Antibody Fv variants against a RidA family protein

A tryptophan on a beta strand, the only one in the target sequence, marks this site on a RidA family protein from Pseudomonadota. The rest of the site includes other aromatic residues and several aspartates. Every structure and binding effect here is computed, and none is measured in a laboratory.

Target: MHKRINPGFLFDSTQYGFSQAVVSKGSNHIFLSGQVAANADQSLHSVGMYEQAIRCLKCIERLLAEVPARLNDVTILRIYIRADASNPDSQNDISRALHDSFGDKLPASSWILVSGLASPDWLLEIEAQAVTE

Starting Fv: VH: QVQLVQSGAEVKKPGASVKVSCKASGYTFTNYNMHWVRQAPGQGLEWMGRIFFRYGEAKYAPRLQDRVTMTRDTSTSTVYMELSSLRSEDTAVYYCARSDPYRFGTMAYWGQGTTVTVSS VL: DVVMTQSPLSLPVTLGQPASISCKSSQSLVVPFFGQNLNWFQQRPGQSPRRLIYEASTRASGVPDRFSGSGSGTDFTLKISRVEAEDVGVYYCMQNLFPPRTFGQGTRLEIK

Predicted structure:
Amino acid sequence: MHKRINPGFLFDSTQYGFSQAVVSKGSNHIFLSGQVAANADQSLHSVGMYEQAIRCLKCIERLLAEVPARLNDVTILRIYIRADASNPDSQNDISRALHDSFGDKLPASSWILVSGLASPDWLLEIEAQAVTE
Amino acid sequence: QVQLVQSGAEVKKPGASVKVSCKASGYTFTNYNMHWVRQAPGQGLEWMGRIFFRYGEAKYAPRLQDRVTMTRDTSTSTVYMELSSLRSEDTAVYYCARSDPYRFGTMAYWGQGTTVTVSS
Amino acid sequence: DVVMTQSPLSLPVTLGQPASISCKSSQSLVVPFFGQNLNWFQQRPGQSPRRLIYEASTRASGVPDRFSGSGSGTDFTLKISRVEAEDVGVYYCMQNLFPPRTFGQGTRLEIK
């Protein structure tokens, strides 16, 4: 069971899709490689930030299922965003993807602008850590 | 076209409880917060708390947390706010207000309000 | 709690004239990268509040372009370029950055 900590002296990050801290208790520590919008049936040239973020989170969910684990077991996300793809609308798309995937059980997060990712088609990459019993 | 329809006016005595309902219709998205905001006669707006509809998790204003409970019924798309140990200063209009999505959807839809009168 | 201070509290205006309402917060409402967490609501007599402005300056859907919001950090302004009879009511700013969410005291706009 993860405890989410969002104290009043810090801004309410949950409206952006993350918690200020997550406290976990469990013996399995799970470290996932960064995920990108893989397994798409179609080219990514017309796939925007929301759909790419959703595909990253679905890849994380599928990978967690092999442990087994679930998205609710995720403690922290590191979100690497191409700087030239980051603007208020695309940032909101990421927040929407986090809310659609985690609801109000939001992990901790860092949002990091990068000059590029391994493919020019990738707008972001999402790295996760999780903890289970 | 989200519409929020609240239950009717109530008259209560001090020490009683009141339960106000807010039914959402139109769009059936469940990842949203329902807020409750009250307004005493001639006064401003006071935030009471919110409930996340999908999971039913609630957070309350510290001044009210000992007396307020928020619940929801997913089968009827209805949210409830219950305030106990009523006092005369709880006389107010009680509003529900829906937020979705989080950032751009802050209290975008409001119910019509429910008048609660607490008098001896 | 974050204190939201509005001025003036009473604002008599002649039809067709501009109106300006100030809102000051006790803490900055800007988060770099994520934006500004200041909202404006209108409450017409006998009605529920209605959202006018979110993110300090973005008009909500269906809000006339005579309404505009500006400001940053701790100082925010709502302007009505030409007041109409339907604009009578009480205007509230609200911060949604720090729990609990808090409103300003309200500004009563009236036609004189």
């Amino acid at each position: 069971m993860h405890k989410r900590i969002n104290p009043g002296f810090l801004f309410d990050s949950t409206q952006y899709g993350f918690s200020q801290a997550v406290v976990s208790k469990g013996s399995n520590h799970i470290f996932l490689s960064g995920q990108v919008a893989a397994n798409a049936d179609q080219s990514l040239h017309s796939v925007g930030m929301y759909e790419q973020a959703i595909r990253c989170l679905k890849c994380i969910e599928r990978l967690l299922a092999e442990v087994p684990a679930r998205l609710n077991d995720v403690t922290i996300l590191r979100i690497y965003i191409r700087a030239d793809a980051s603007n208020p609308d695309s940032q909101n798309d990421i927040s929407r993807a986090l809310h659609d995937s985690f609801g109000d059980k939001l992990p901790a997060s860092s949002w990091i602008l990068v000059s590029g990712l391994a493919s020019p088609d990738w707008l972001l990459e999402i790295e996760a850590q999780a903890v289970t019993e | 076209q989200v519409q929020l329809v609240q239950s009717g006016a109530e008259v209560k005595k001090p020490g009683a409880s009141v339960k106000v309902s807010c039914k959402a219709s139109g769009y059936t998205f469940t990842n949203y917060n329902m807020h409750w905001v009250r307004q005493a006669p001639g006064q401003g707006l006071e935030w009471m708390g919110r409930i996340f509809f999908r999971y039913g998790e609630a957070k309350y204003a510290p001044r009210l947390q000992d007396r307020v409970t928020m619940t929801r019924d997913t089968s009827t798309s209805t949210v409830y706010m219950e305030l106990s140990s009523l006092r005369s200063e709880d006389t107010a209009v009680y509003y529900c207000a829906r937020s979705d999505p989080y950032r751009f959807g802050t209290m975008a839809y409001w119910g019509q309000g429910t008048t609660v009168t607490v008098s001896s | 709690d974050v204190v939201m201070t509005q001025s003036p509290l009473s604002l008599p205006v002649t039809l067709g004239q501009p109106a300006s309402i100030s809102c000051k917060s006790s803490q900055s409402l800007v988060v770099p990268f994520f934006g500004q967490n200041l909202n404006w609501f209108q409450q017409r007599p006998g009605q529920s509040p209605r959202r006018l402005i979110y993110e300090a300056s973005t008009r909500a859907s269906g809000v006339p372009d005579r309404f505009s919001g500006s400001g940053s950090g701790t100082d925010f302004t709502l302007k009505i370029s030409r007041v109409e009879a339907e604009d009578v009511g009480v205007y509230y700013c609200m911060q949604n950055l720090f729990p609990p969410r808090t409103f300003g005291q309200g500004t009563r706009l009236e036609i004189k």

Numbering runs sequentially along each chain, with no antibody scheme. Binder residues are labelled heavy or light, and the incumbent is the best design so far.

1. Heavy Y102H/light G35E. Heavy Y102, in CDR-H3, only grazes target Q15 and H99, and light G35, in CDR-L1, has no lasting contact. The variant's predicted grip neither tightens nor loosens. The histidine rests against target R96 and the glutamate against target P88, apparently for little net gain. The starting design remains the incumbent.

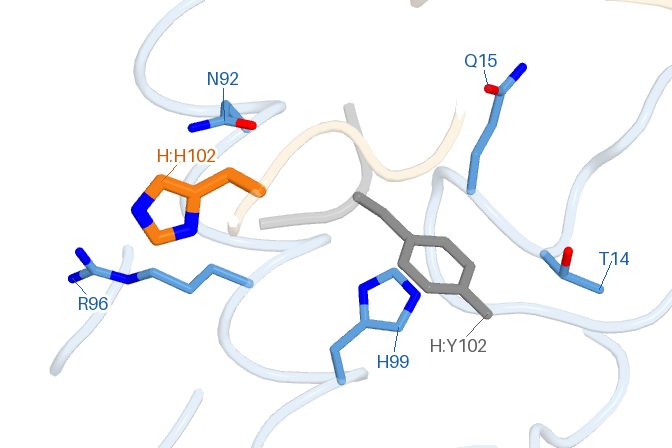
Heavy Y102H near target Q15, R96 and H99, with the old side chain gray, the new one orange and target residues blue. In every panel, a dashed line is a polar contact in that particular model; the description keeps to bonds found in a majority of the models.

2. Heavy R54E/light V31L. Heavy R54, in CDR-H2, brushes target D100, while light V31, in CDR-L1, sits against target F11. The modelled effect is a looser hold, so both mutations are dropped. No reliable pose emerges to explain it. Glutamate could repel target D100, but the leucine may also contribute.

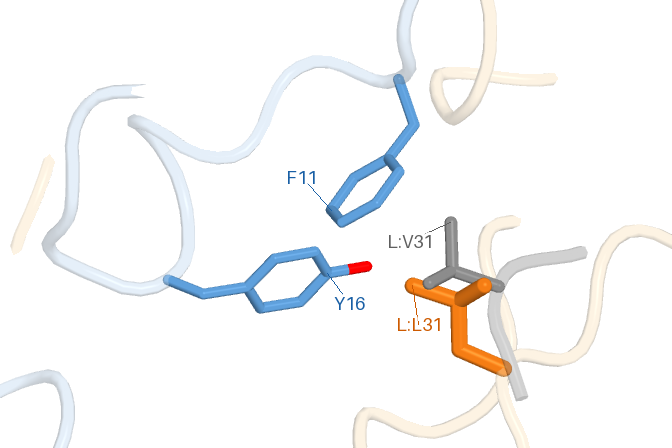
Light V31L beside target F11 and Y16.

3. Light F34Y. This CDR-L1 phenylalanine nestles among target Y16, F18 and W111. Predicted affinity stays about level with the incumbent, which is retained. Tyrosine keeps the contact with target Y16 and trades the other two for hydrogen bonds to target N92 and S95. The polar gains plausibly offset the lost aromatic packing.

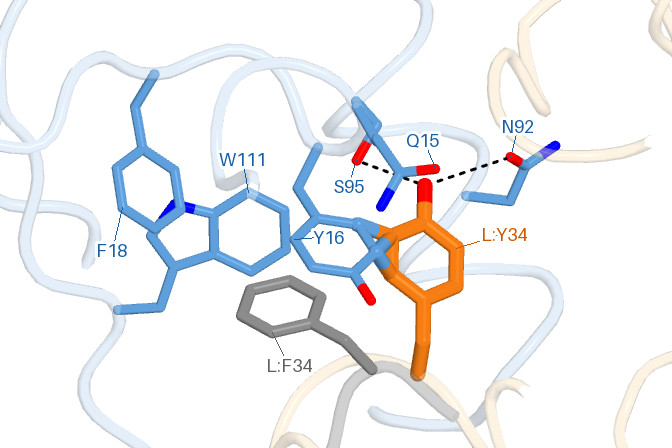
Light F34Y with target Y16, F18, N92, S95 and W111.

4. Heavy Y55D/light F33L. Heavy Y55, in CDR-H2, leans on target K105, and light F33, in CDR-L1, covers target Q91, W111 and L113. This mutant is expected to bind far more avidly and becomes the incumbent. Leucine keeps the same partners, while aspartate hydrogen-bonds to the backbone of target D104. Heavy R50 gains a salt bridge to that residue, and heavy N31 and R54 gain hydrogen bonds to target D100. The richer polar network may explain the gain, though neither mutation is tested alone.

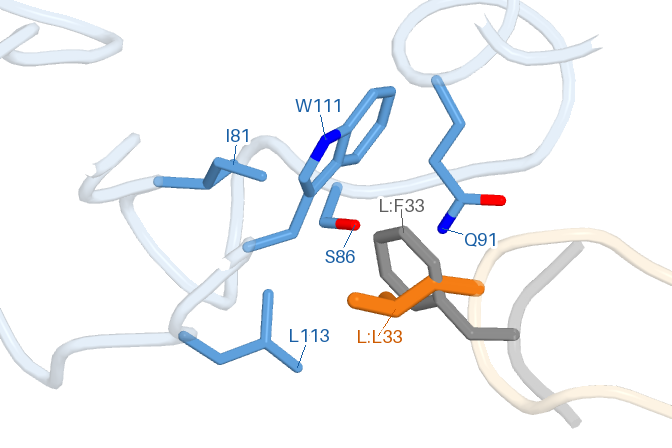
Light F33L with target Q91, W111 and L113.

5. Heavy Y102F/light L97F. Heavy Y102 now lies against target R96. Light L97, in CDR-L3, touches target F11 and shares a backbone hydrogen bond with target D12. With these mutations, the Fv is predicted to bind far worse, and neither is kept. Light F97 preserves the old contacts and heavy F102 spreads over target N92, R96 and H99, but the bonds just gained by heavy N31, R50 and R54 disappear. That disruption seems to outweigh a new salt bridge from heavy R54 to target D100.

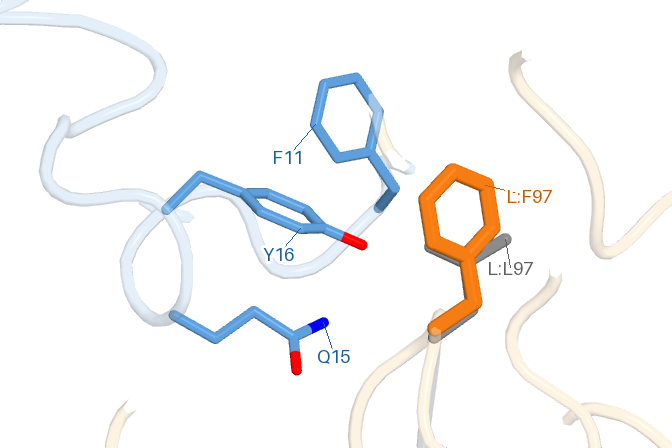
Light L97F near target F11, Q15 and Y16.

6. Heavy N33Y/light F98K. Heavy N33, in CDR-H1, has no consistent partner, and light F98, in CDR-L3, rests on target L10 and F11. The computed grip tightens, and both mutations carry forward. Tyrosine hydrogen-bonds to target T14 and D104. Lysine lies along target F9 and L10 and bonds to the backbone of the former. Both side chains probably benefit from pairing a long reach with a polar tip, but their shares cannot be separated.

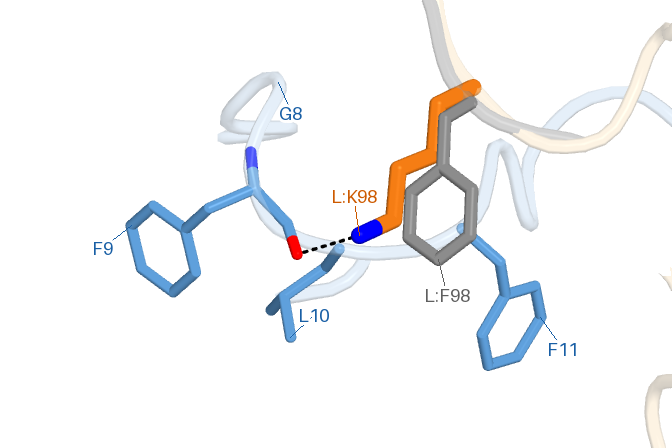
Light F98K alongside target F9, L10 and F11.

7. Heavy Y102S. In the current incumbent, the tyrosine contacts target R96 and hydrogen-bonds to target D100. The predicted effect is a tighter hold, making this the new incumbent. Serine merely skims target N92, yet heavy Y33 and F52 now engage target H99, and heavy K59 bonds to the backbone of target N6. Removing the ring may let the neighbouring loops settle better.

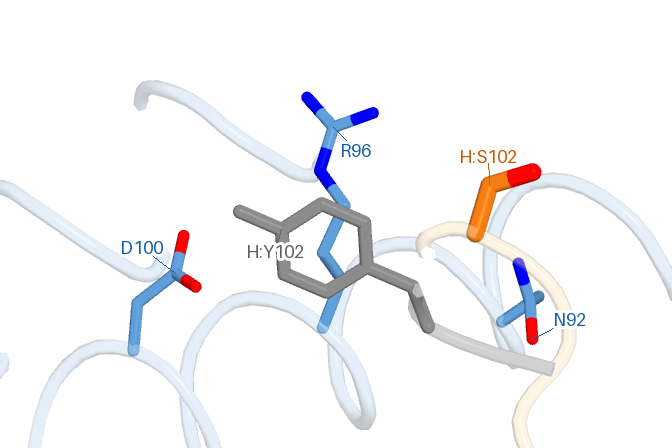
Heavy Y102S with target N92, R96 and D100.

8. Heavy N31L/light V31L. Heavy N31, in CDR-H1, hydrogen-bonds to target D100, and light V31 still touches target F11. Modelled affinity declines, so the incumbent stands. Heavy L31 contacts the aspartate but cannot bond to it through its side chain. Light L31 adds target Y16, while light N37 loses its bond to target Q15. Extra nonpolar contact looks like poor compensation for these hydrogen bonds.

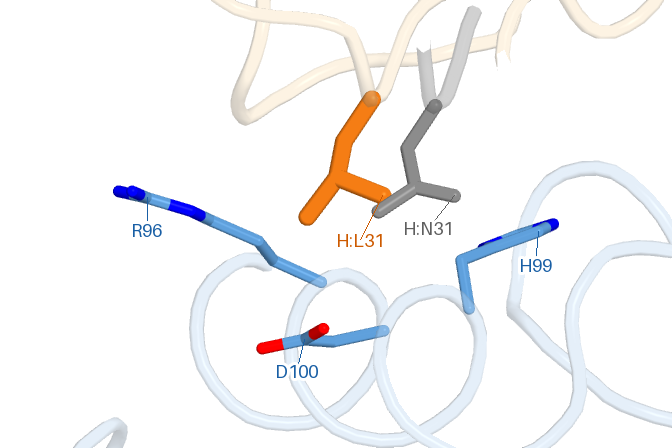
Heavy N31L near target R96, H99 and D100.

9. Light F34R/L97N. The phenylalanine sits among target Y16, F18 and W111, and the leucine against target F11. The mutant is expected to bind less avidly and is set aside. Arginine hydrogen-bonds to target Q91 and S95 but loses target F18. Asparagine keeps the backbone bond to target D12 but loses target F11. Polar side chains presumably cover these aromatic surfaces less well.

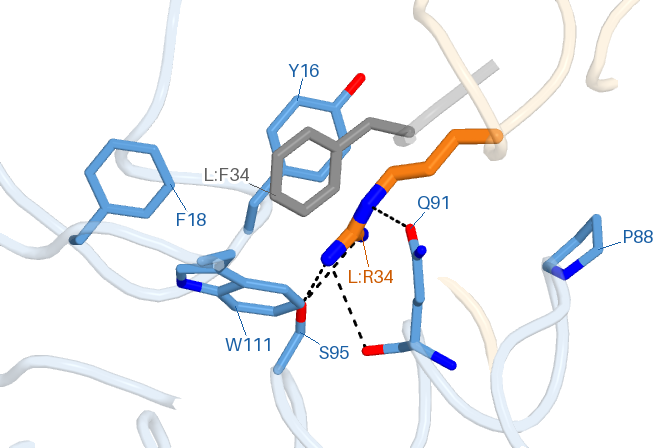
Light F34R with target Y16, F18, Q91, S95 and W111.

10. Light F34I. This time the ring touching target Y16, F18 and W111 is the only thing changed. With isoleucine there, the Fv is predicted to bind far worse, so phenylalanine stays. There is no trustworthy pose to inspect. Since tyrosine is tolerated, a short, beta-branched side chain probably lacks the reach and flat face that suit this aromatic cluster.

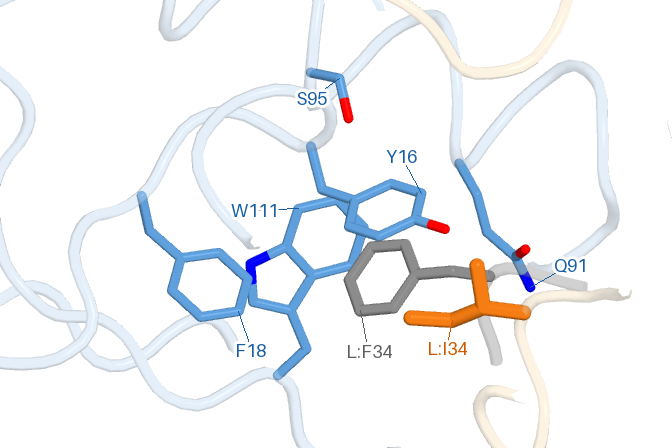
Light F34I among target Y16, F18 and W111.

11. Heavy F52Y/R103Y. Heavy F52, in CDR-H2, lies over target H99, G103 and D104. Heavy R103, in CDR-H3, forms a salt bridge with target D89 and touches target N92. The modelled grip loosens, leaving the incumbent in place. Heavy Y52 keeps its partners and adds a bond to the backbone of target H99, whereas heavy Y103 makes only glancing contacts. The lost salt bridge is a likely cost, though the pairing leaves that unproven.

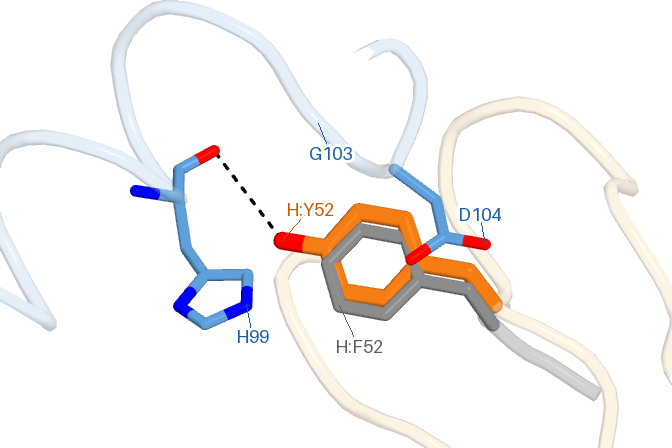
Heavy F52Y with target H99, G103 and D104.

12. Heavy Y33N/light F34V. Heavy Y33 hydrogen-bonds to target T14, H99 and D104, and light F34 occupies the aromatic cluster. The computed effect is a far looser hold, and the variant is discarded. Its pose is too uncertain to read contacts from. Valine may share isoleucine's shortcomings, and asparagine is probably too short to replace the tyrosine's bonds.

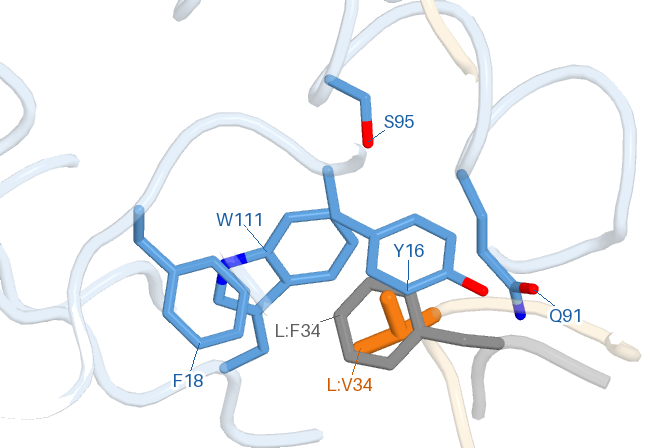
Light F34V among target Y16, F18 and W111.

13. Heavy D55S/light L33N. Heavy D55 bonds to the backbone of target D104, and light L33 covers target Q91, W111 and L113. Predicted affinity falls below that of the incumbent, which is kept. Serine hydrogen-bonds to target D104, but heavy Y33 loses its bonds to target H99 and D104, and asparagine only grazes target Q91. Either the disturbed network or the lost hydrophobic cover could be responsible.

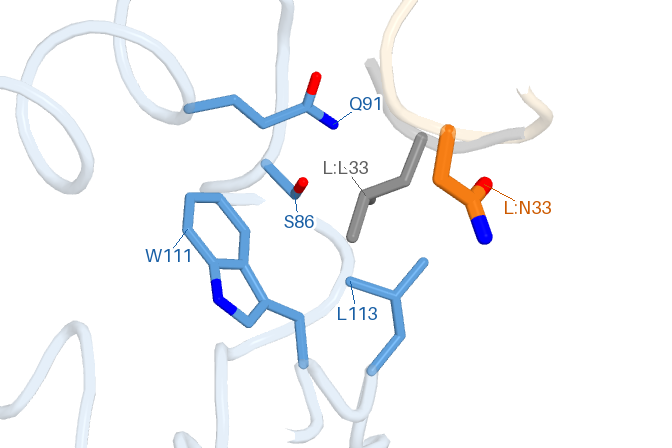
Light L33N with target Q91, W111 and L113.

14. Heavy R103G/light V31G. The arginine pairs with target D89, and the valine rests on target F11. With both cut back to glycine, the Fv is expected to bind far worse, so neither mutation is adopted. It takes a different pose, where heavy G103 has no stable contact and light G31 just brushes target Y16. Lost side-chain contacts and floppier loops could both contribute.

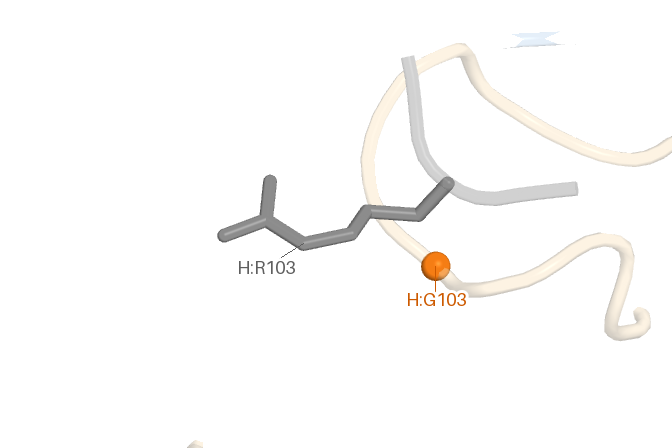
Heavy R103G, with the old binder laid onto the new pose and no target residue close enough to draw.

The best design overall is variant 7, carrying heavy N33Y/Y55D/Y102S and light F33L/F98K. It is predicted to bind far better than the start, with moderate confidence in the modelled interface.

Final Fv: VH: QVQLVQSGAEVKKPGASVKVSCKASGYTFTNYYMHWVRQAPGQGLEWMGRIFFRDGEAKYAPRLQDRVTMTRDTSTSTVYMELSSLRSEDTAVYYCARSDPSRFGTMAYWGQGTTVTVSS VL: DVVMTQSPLSLPVTLGQPASISCKSSQSLVVPLFGQNLNWFQQRPGQSPRRLIYEASTRASGVPDRFSGSGSGTDFTLKISRVEAEDVGVYYCMQNLKPPRTFGQGTRLEIK

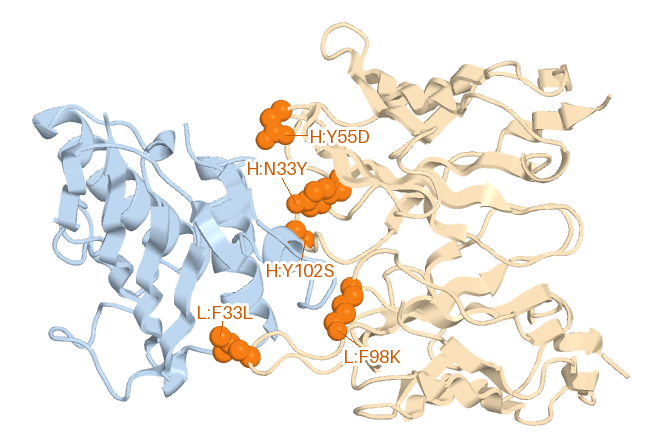
The whole final complex, with the target pale blue, the binder pale orange and side chains that differ from the start as orange spheres.

On the light chain, the predictions favor nonpolar cover for the target's aromatic residues. The clearest preference is a ring, phenylalanine or tyrosine, at light 34, beside target Y16, F18 and W111. Paired mutations also support light L33 against target W111 and L113, light V31 and L97 against target F11, and light K98 reaching the backbone of target F9.

On the heavy chain, they favor polar partners for the target's aspartates: heavy Y33, R50 and D55 around target D104, heavy N31 and R54 at target D100, and heavy R103 at target D89. These assignments rest on contacts and paired mutations, whereas the preference for a small serine over tyrosine at heavy 102 is tested alone.

Above all, the predictions argue against short, branched side chains at light 34. Less certainly, they disfavor asparagine at light 33 or 97, phenylalanine at light 97, resizing light 31, and mutations that break the heavy chain's bonds to those aspartates.